Side-chain chemistry of a minibinder against 6732_t:CDS:1

The site considered here, on 6732_t:CDS:1 from Dentiscutata erythropus, mixes acidic, amide and hydrophobic side chains across a set of strands and loops. A binder must cover the nonpolar groups while compensating any polar group that it strips of water. The starting design is a helical minibinder of 83 residues that meets this surface mainly through its second and third helices. Every structure and outcome described here is a model's prediction, not an experimental finding.

Target sequence: MPSTISTICYITDHQENAINNDLSIVKAAGITCLRTNDVNLNVLLIAFYSNNQQNMVSFSTEDVLLVTGKFHFIEEQDDDGNSYPILKITLTDAVPLNIDPVNLPKFPLLINMTAVALENAEINQTDIVILIETKDYMDQDNVVQTFRSYHLTNAQHLTRISTTVKRGSVMFISGELIMVDETFIIHLRTSTDKSNTVEKAESYSKSKNRPKVTDLAKNTLNQETSNASTFQGY

Starting binder sequence: MKELFAKMNKKERRAFRQVLFAVKRLIRRGRSDDETLKRRARKAFEVFIAANGFKNEEALRKYFEEFLKEELKKKKEERARRR

Co-folded model of the target and the binder:
Amino acid sequence: MPSTISTICYITDHQENAINNDLSIVKAAGITCLRTNDVNLNVLLIAFYSNNQQNMVSFSTEDVLLVTGKFHFIEEQDDDGNSYPILKITLTDAVPLNIDPVNLPKFPLLINMTAVALENAEINQTDIVILIETKDYMDQDNVVQTFRSYHLTNAQHLTRISTTVKRGSVMFISGELIMVDETFIIHLRTSTDKSNTVEKAESYSKSKNRPKVTDLAKNTLNQETSNASTFQGY
Amino acid sequence: MKELFAKMNKKERRAFRQVLFAVKRLIRRGRSDDETLKRRARKAFEVFIAANGFKNEEALRKYFEEFLKEELKKKKEERARRR
């Protein structure tokens, strides 16, 4: 199962090119506003349209979209040598939203993937950390991505699973990608179960990188490791 | 405009660079005429400003307008060389 992401972005650029009489490719660019750390992230979107199939809804520049698709990160450098992470999404769905772009919401990067643990889970007093790797087929290539993931130790359902995680364990995960100092980490979804009630007010305000859980639960499926994309998470 | 960046905290500088990068990409890859590209770049910048609470919005707008002019000039020069 490929790594998938859902988020909201404002479309700044849109170009469509025909491949042949039956197929075209849309390459678009957009901007997101991330909830955590109030950071803007550049997004590249690619979509395939076919005259012979039902397609996702067409979109244009200046649209605000809820997008879903396969994802991986790439880096680009500016003229001064600064590196910028860019989220690249191969779209599977796009939903235009009736939102004035100046009211673009701060929205999480919600992800779902099958991953392999690179090491045994690191169990700390307050957090459990798991280094993971994904392999996905994107852009006609196998892409490998590595992420640091974590959750609070008091998330009992997650902790029961995480304490059994060994190097090589295959995991199905969902969560929020959070950008910290140009590096993406995964905040593993805290379950919506009632064991987290103690944390809801105070812990949530302290942990601004904690995801909103309800959207992630919808994407949980049995998964196998698939083709991967390459990304070095800083 | 090193003086502008020096007055911004680290988070603000990072965010502003991200938008400038997005606008540069929009201009360089755009197929539209200059007036359309300007309008789109300005709209993207307005989305950025609305999402952030900068204290020096007027200075940022001034810097952005000079940046926009320079990027359009660079694009025009690139077109001329390719002919």

Each candidate is made from, and compared with, the template, meaning the best design so far. Substitutions always refer to the binder, and target residues are identified as such.

1. The first candidate carries K11N/R29T/R31P. In the template, K11 hydrogen-bonds to the backbone of target N37 and pairs with target D38, the R29 backbone bonds to target Q15, and the loop residue R31 contacts target Q15 and N17. With these substitutions, predicted binding weakens greatly. No reliable complex emerges, so contacts cannot show which change is responsible.

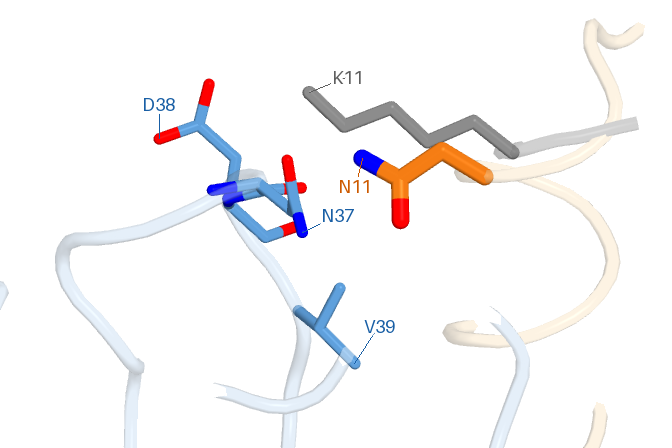
K11N, laid onto the template's pose near target N37, D38 and V39, with the old side chain gray, the new one orange and target residues blue. These views use one predicted model apiece and draw its polar contacts as dashes; some don't hold up in repeat predictions, and the text doesn't count them.

2. K11Q/R17Y alters two positions on helix 2, where K11 engages target N37 and D38 and R17 rests against target Y84. Computed affinity for the target is much worse. The binder cannot be placed with confidence, and the effects of the two substitutions cannot be separated.

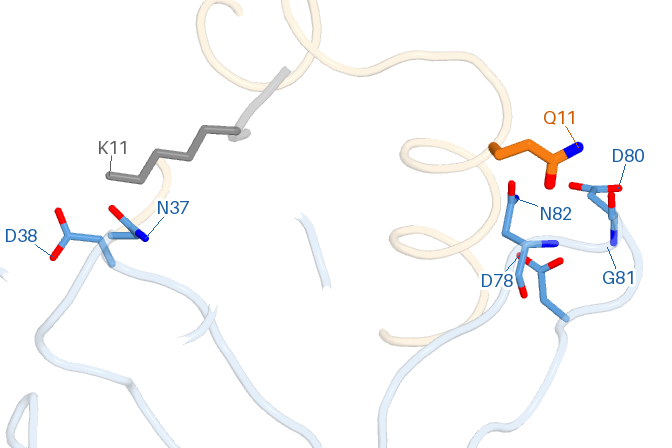
K11Q, laid onto the template's pose, with target residues including N37 and D38.

3. R14F/N52T replaces an arginine that forms a salt bridge with target E182 and a helix 3 asparagine that grazes target D38 and N40. Grafting the pair onto the template improves its predicted grip, and both are carried forward. F14 lies against target V39, M179 and E182, while T52 hydrogen-bonds to the backbone of target D38. Binder R17 takes over the salt bridge, so the design plausibly covers a nonpolar patch without leaving the acid unpaired, although neither substitution can be credited alone.

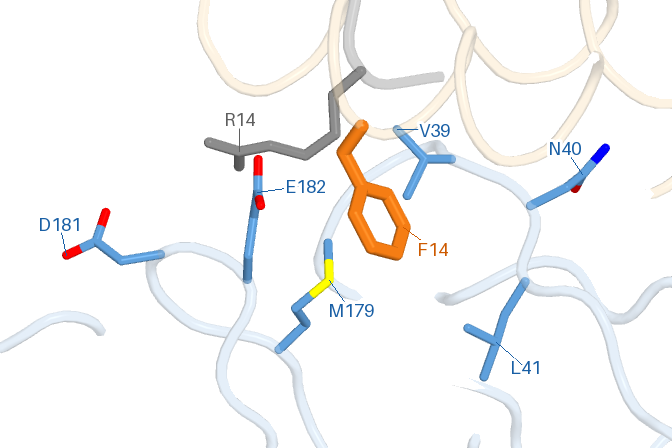
R14F among target residues including V39, M179 and E182.

4. A15M/F21Y/V47W enlarges three interface residues. A15 touches target V39, F21 sits against target N42, E76, Y84 and I86, and V47 meets target Y10, I31, P101 and V102. As far as modelled binding goes, the combination is strongly detrimental. All three new side chains still reach the target, with W47 on target Y10, P101 and L104, but binder F48 loses its packing and binder R39 its salt bridge to target E62. The added bulk may disturb the seating of helix 3.

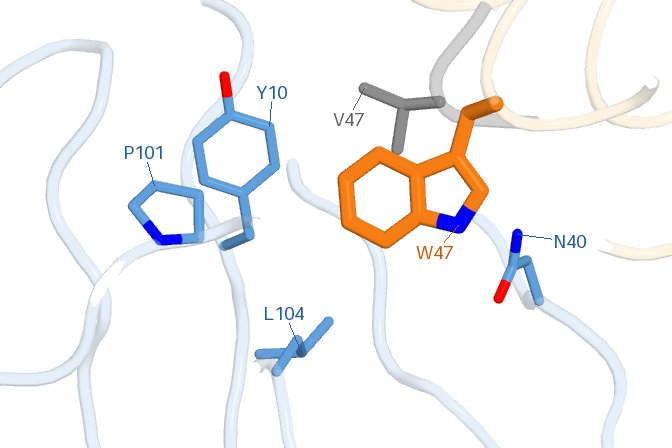
V47W near target Y10, N40, P101 and L104, with the template laid onto the new pose.

5. G30N changes a glycine in the loop between helices 2 and 3 that only brushes target Q15. On assessment, the candidate is predicted to underperform the template by a wide margin. N30 finds no lasting partner, and the binder docks differently. Glycine may permit a loop geometry that asparagine adopts less readily.

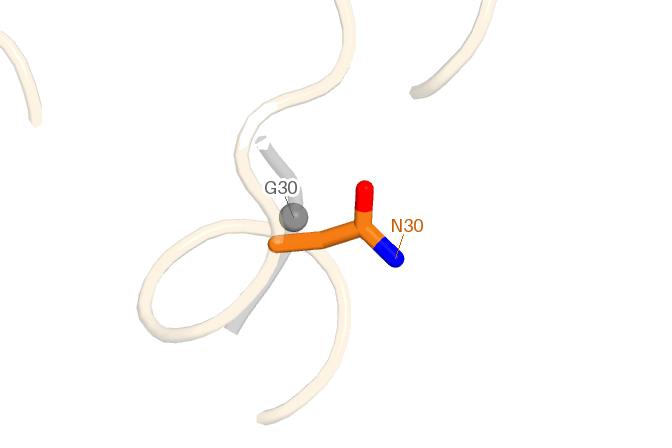
G30N, with the template laid onto the new pose and no target residue near enough to draw.

6. F14L/F48L exchanges two aromatic rings for branched aliphatic groups. F14 covers target V39, M179 and E182, while F48, on helix 3, lies against target I31 and N40. The substitutions reduce predicted affinity for the target. In a changed pose, L14 contacts target N42 and L48 has no stable contact, suggesting that one or both rings help to hold the template's orientation.

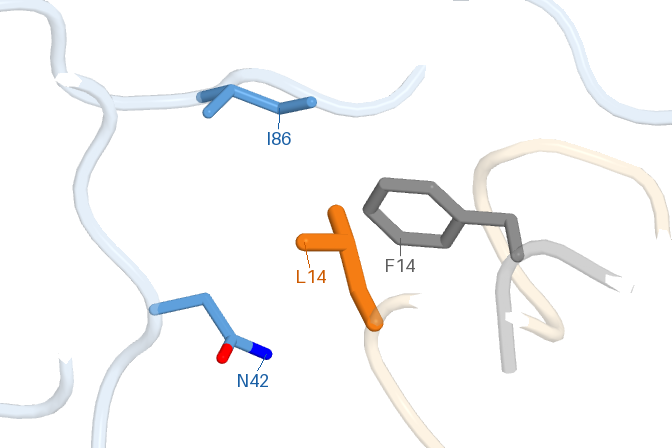
F14L beside target N42 and I86, with the template laid onto the new pose.

7. In R17F/R25Y/E46P, the outgoing R17 contacts target Y84 and E182, R25 pairs with target D13 and leans on target A29 and L44, and E46 has no regular target partner. With this set, computed binding weakens sharply. No dependable pose is found. Lost charge pairs could contribute, as could a proline interrupting the backbone hydrogen bonds of helix 3.

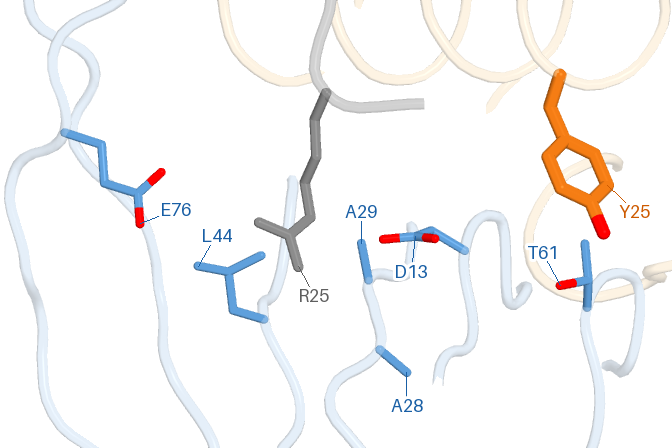
R25Y, laid onto the template's pose, with target residues including D13, A29, L44 and E76.

8. F14L alone removes the ring that covers target V39, M179 and E182. Predicted affinity is roughly maintained, and the template is kept. The binder adopts another pose, in which L14 packs against target N42 and bonds to it through its own backbone. A different hydrophobic residue thus seems tolerable here, which points to F48L as the likelier liability in candidate 6.

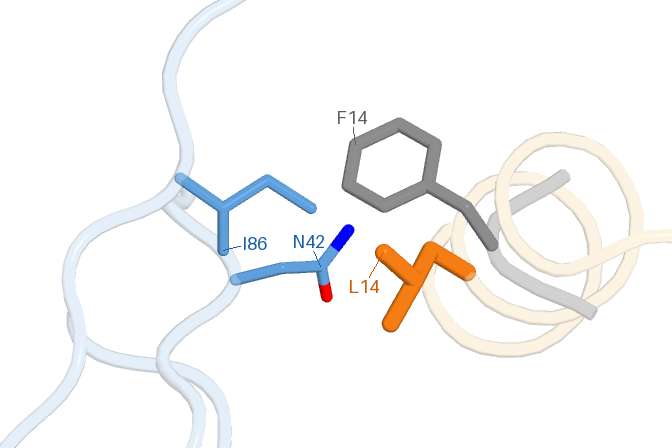
The single substitution F14L beside target N42 and I86, with the template laid onto the new pose.

9. F48M puts a flexible thioether in place of the ring lying on target I31 and N40. Grafting it onto the template loosens the modelled grip. M48 makes no persistent contact and the pose changes, as with leucine at this position. Hydrophobicity alone appears insufficient, and the flat shape of phenylalanine may matter.

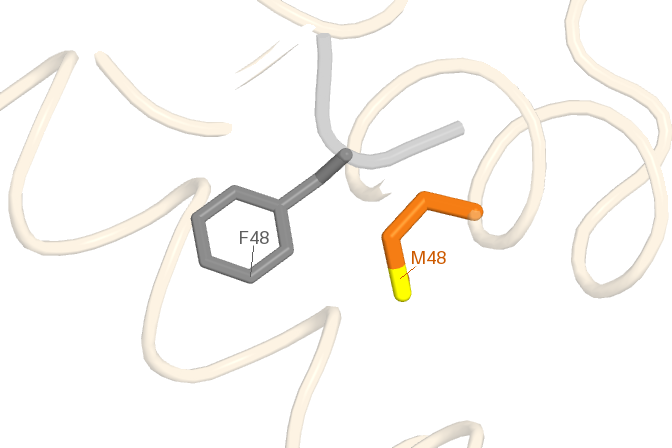
F48M, with the template laid onto the new pose and no target residue within drawing range.

10. K24R preserves the positive charge of a helix 2 residue that has no settled target contact in the template. For predicted binding, it is highly detrimental. The binder sits differently, with R24 hydrogen-bonding to target Y10, pairing with target E62 and touching target V102. Helix 3 occupies that region in the template, so arginine may encourage a competing, poorer arrangement.

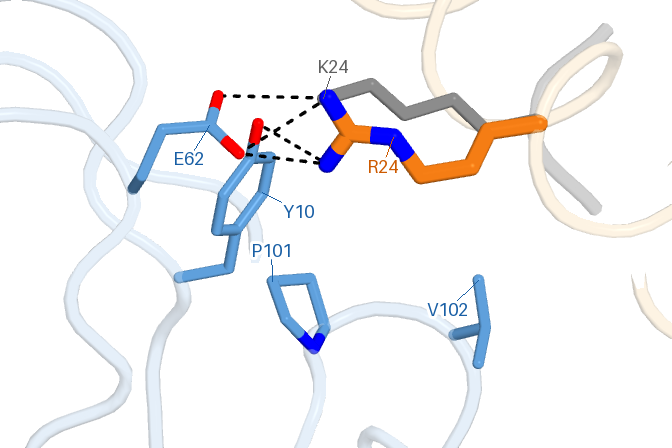
K24R with target Y10, E62, P101 and V102, the template being laid onto the new pose.

11. R25M keeps a long side chain but removes the charge from a residue that pairs with target D13 and lies along target A29 and L44. Assessed against the template, the binder is expected to perform far worse. M25 holds none of these contacts, and the salt bridge from binder R39 to target E62 also disappears. The charged tip probably anchors the arginine so that its aliphatic stem can pack.

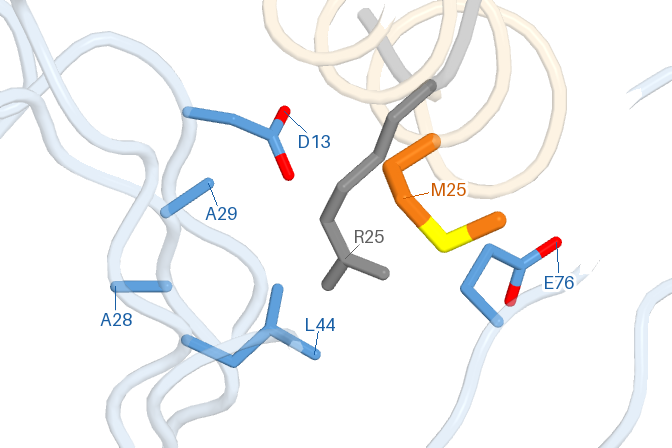
R25M near target D13, A28, A29, L44 and E76.

12. F14Y/A51Y/E78L alters F14, which covers target V39, M179 and E182, A51, which also touches target V39, and E78, a helix 4 residue without a stable target partner. The substitutions greatly reduce computed affinity. The pose shifts, placing Y14 against target N42, L44, Y84 and I86, leaving Y51 and L78 unengaged, and parting binder R17 from target E182. Either tyrosine might fit poorly around target V39, but neither is isolated.

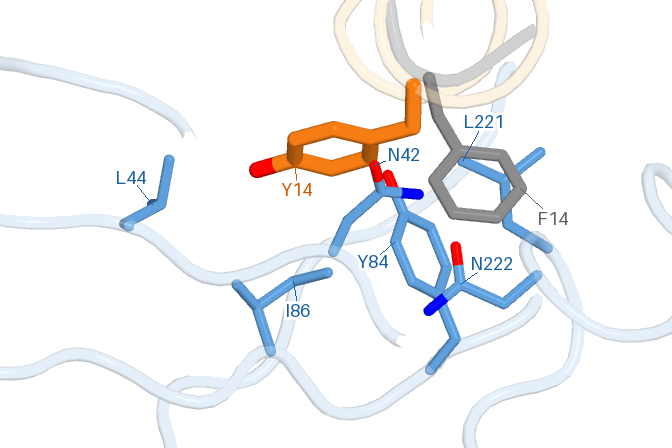
F14Y with target residues including N42, L44, Y84 and I86, the template being laid onto the new pose.

13. R28E reverses the charge of a helix 2 residue that makes no sustained target contact in the template. With R28E, predicted binding holds about steady, and the substitution is not carried forward. E28 is likewise unengaged, which probably explains the tolerance.

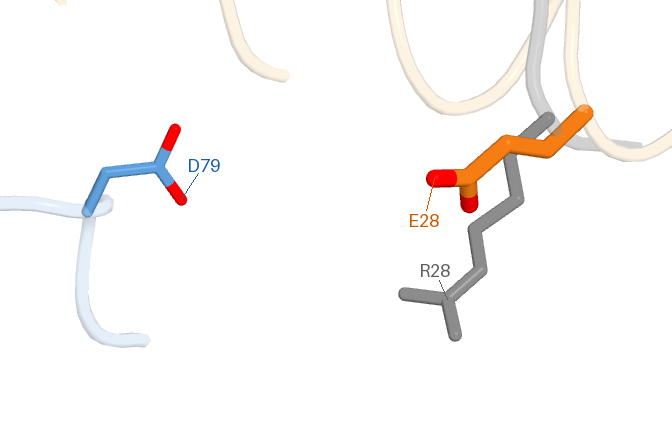
R28E and target D79.

14. K24M/A50I introduces hydrophobic side chains at K24, which lacks a consistent target partner, and at A50, which just reaches target V102 from helix 3. Modelled affinity is much worse. No trustworthy pose results, and the sparse original contacts do not explain the loss.

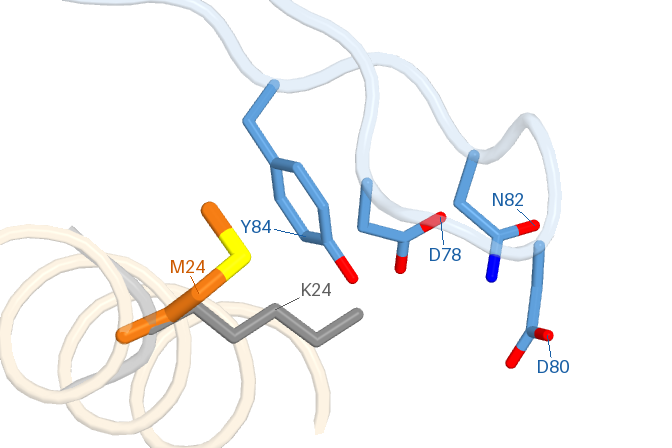
K24M near target D78, D80, N82 and Y84.

15. K11N shortens and neutralizes the lysine that bonds to the backbone of target N37, pairs with target D38 and touches target V39. Grafted onto the template, it improves the predicted grip and is carried forward. N11 keeps only the contact with target V39, but binder F14 and Q18 gain contacts with target P85, and Q18 also meets target N40. Helix 2 may settle more favorably, outweighing the lost salt bridge and a loss of packing by binder F48. The result in candidate 1 therefore probably reflects the accompanying substitutions or the earlier template.

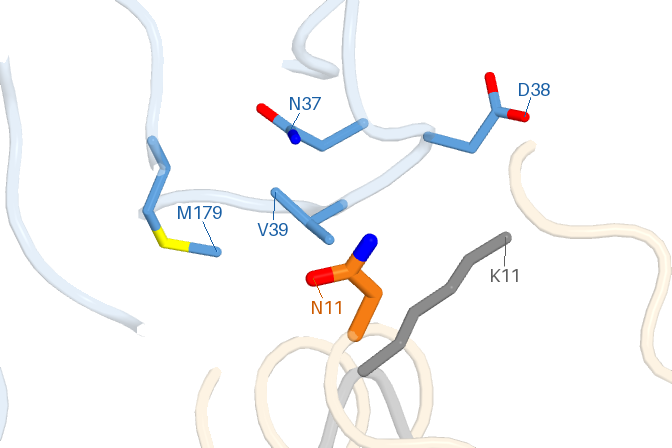
K11N beside target N37, D38, V39 and M179.

16. F48Y/T52D adds a hydroxyl to F48, now only skimming target N40, and a negative charge at T52, which lightly touches target D38 and N40. In terms of predicted binding, the pair is detrimental. Y48 packs against target I31 and N40 and D52 stays marginal, while binder F21, L26 and R31 lose interactions with target D78, D13 and Q15, respectively. Repulsion between D52 and target D38 is one possible cause, and the cost of burying the hydroxyl is another.

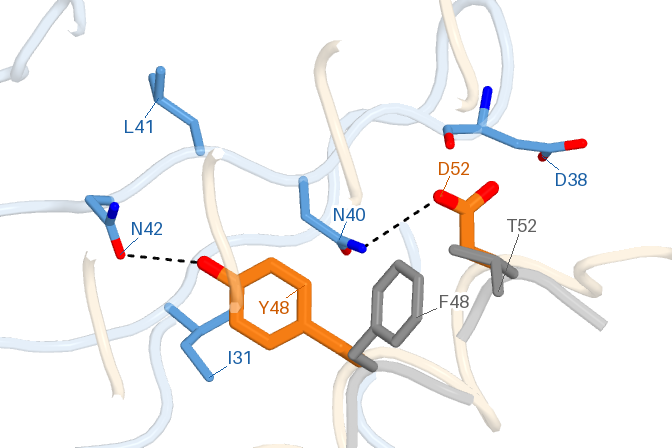
F48Y/T52D with target I31, D38, N40, L41 and N42.

17. F21H/S32A/A51I changes F21, which rests on target E76, D78, Y84 and I86, the loop residue S32, which has no stable target contact, and A51, at the fringe of target C33, N40 and K106. On assessment, the binder is predicted to outperform the template, and it takes the template's place. H21 hydrogen-bonds to target E76 while staying against target Y84, and I51 packs against target C33, D38, V39 and N40. A polar ring beside an acid and a better-filled gap are both plausible gains, though their shares are unknown.

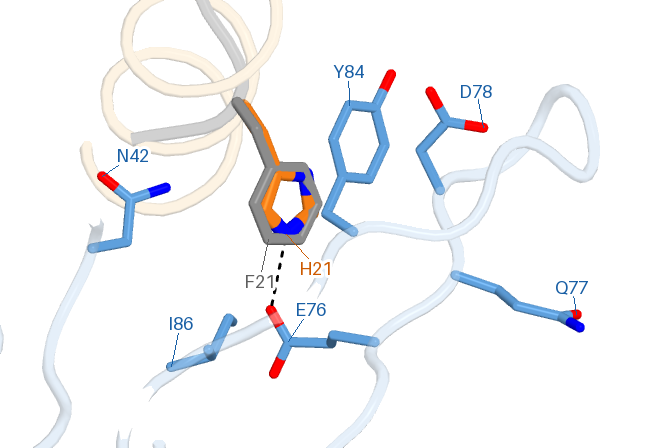
F21H among target residues including E76, D78, Y84 and I86.

The best design overall is candidate 17, which carries K11N/R14F/F21H/S32A/A51I/N52T. It is predicted to bind far better than the starting design, and its interface is modelled with confidence.

Final binder sequence: MKELFAKMNKNERFAFRQVLHAVKRLIRRGRADDETLKRRARKAFEVFIAITGFKNEEALRKYFEEFLKEELKKKKEERARRR

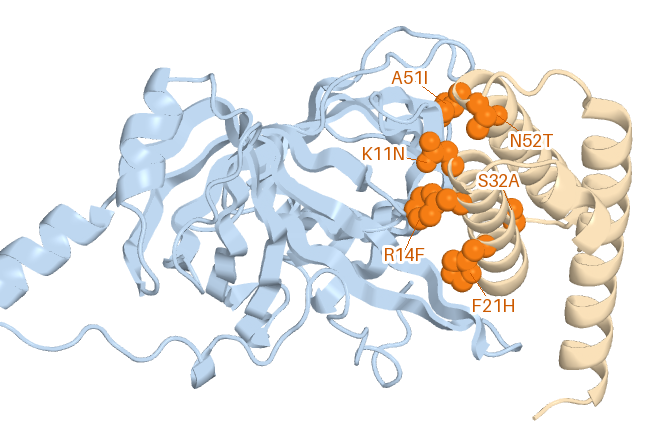
The final complex, with the target pale blue, the binder pale orange and side chains that differ from the start shown as orange spheres.

The predictions favor a binder that combines hydrophobic cover around target V39 with polar partners for the site's acids. On helix 2, this means a nonpolar residue at position 14, where phenylalanine spans target V39, L41, P85 and M179, and asparagine in preference to lysine at 11. Binder Q18 supplies hydrogen bonds to target N42 and the backbone of target P85. Further along, binder H21 and R25 engage target E76, and binder K24 pairs with target D78 and D79.

On helix 3, the favored design sets the basic residues R39, R40 and K43 against target E62, D13 and D100, respectively. It keeps a compact valine at 47 over target Y10 and P101 and phenylalanine at 48, and it places isoleucine at 51 against target C33 and V39. The support for binder H21, I51 and T52 comes only from combined substitutions.

The predictions disfavor methionine in place of binder R25 or F48, asparagine in place of the loop glycine G30, and even the conservative K24R, whereas position 28 tolerates a charge reversal. Combinations that introduce proline, or large aromatic groups at 47 or 51, also fare poorly in the models, although the individual causes remain unresolved.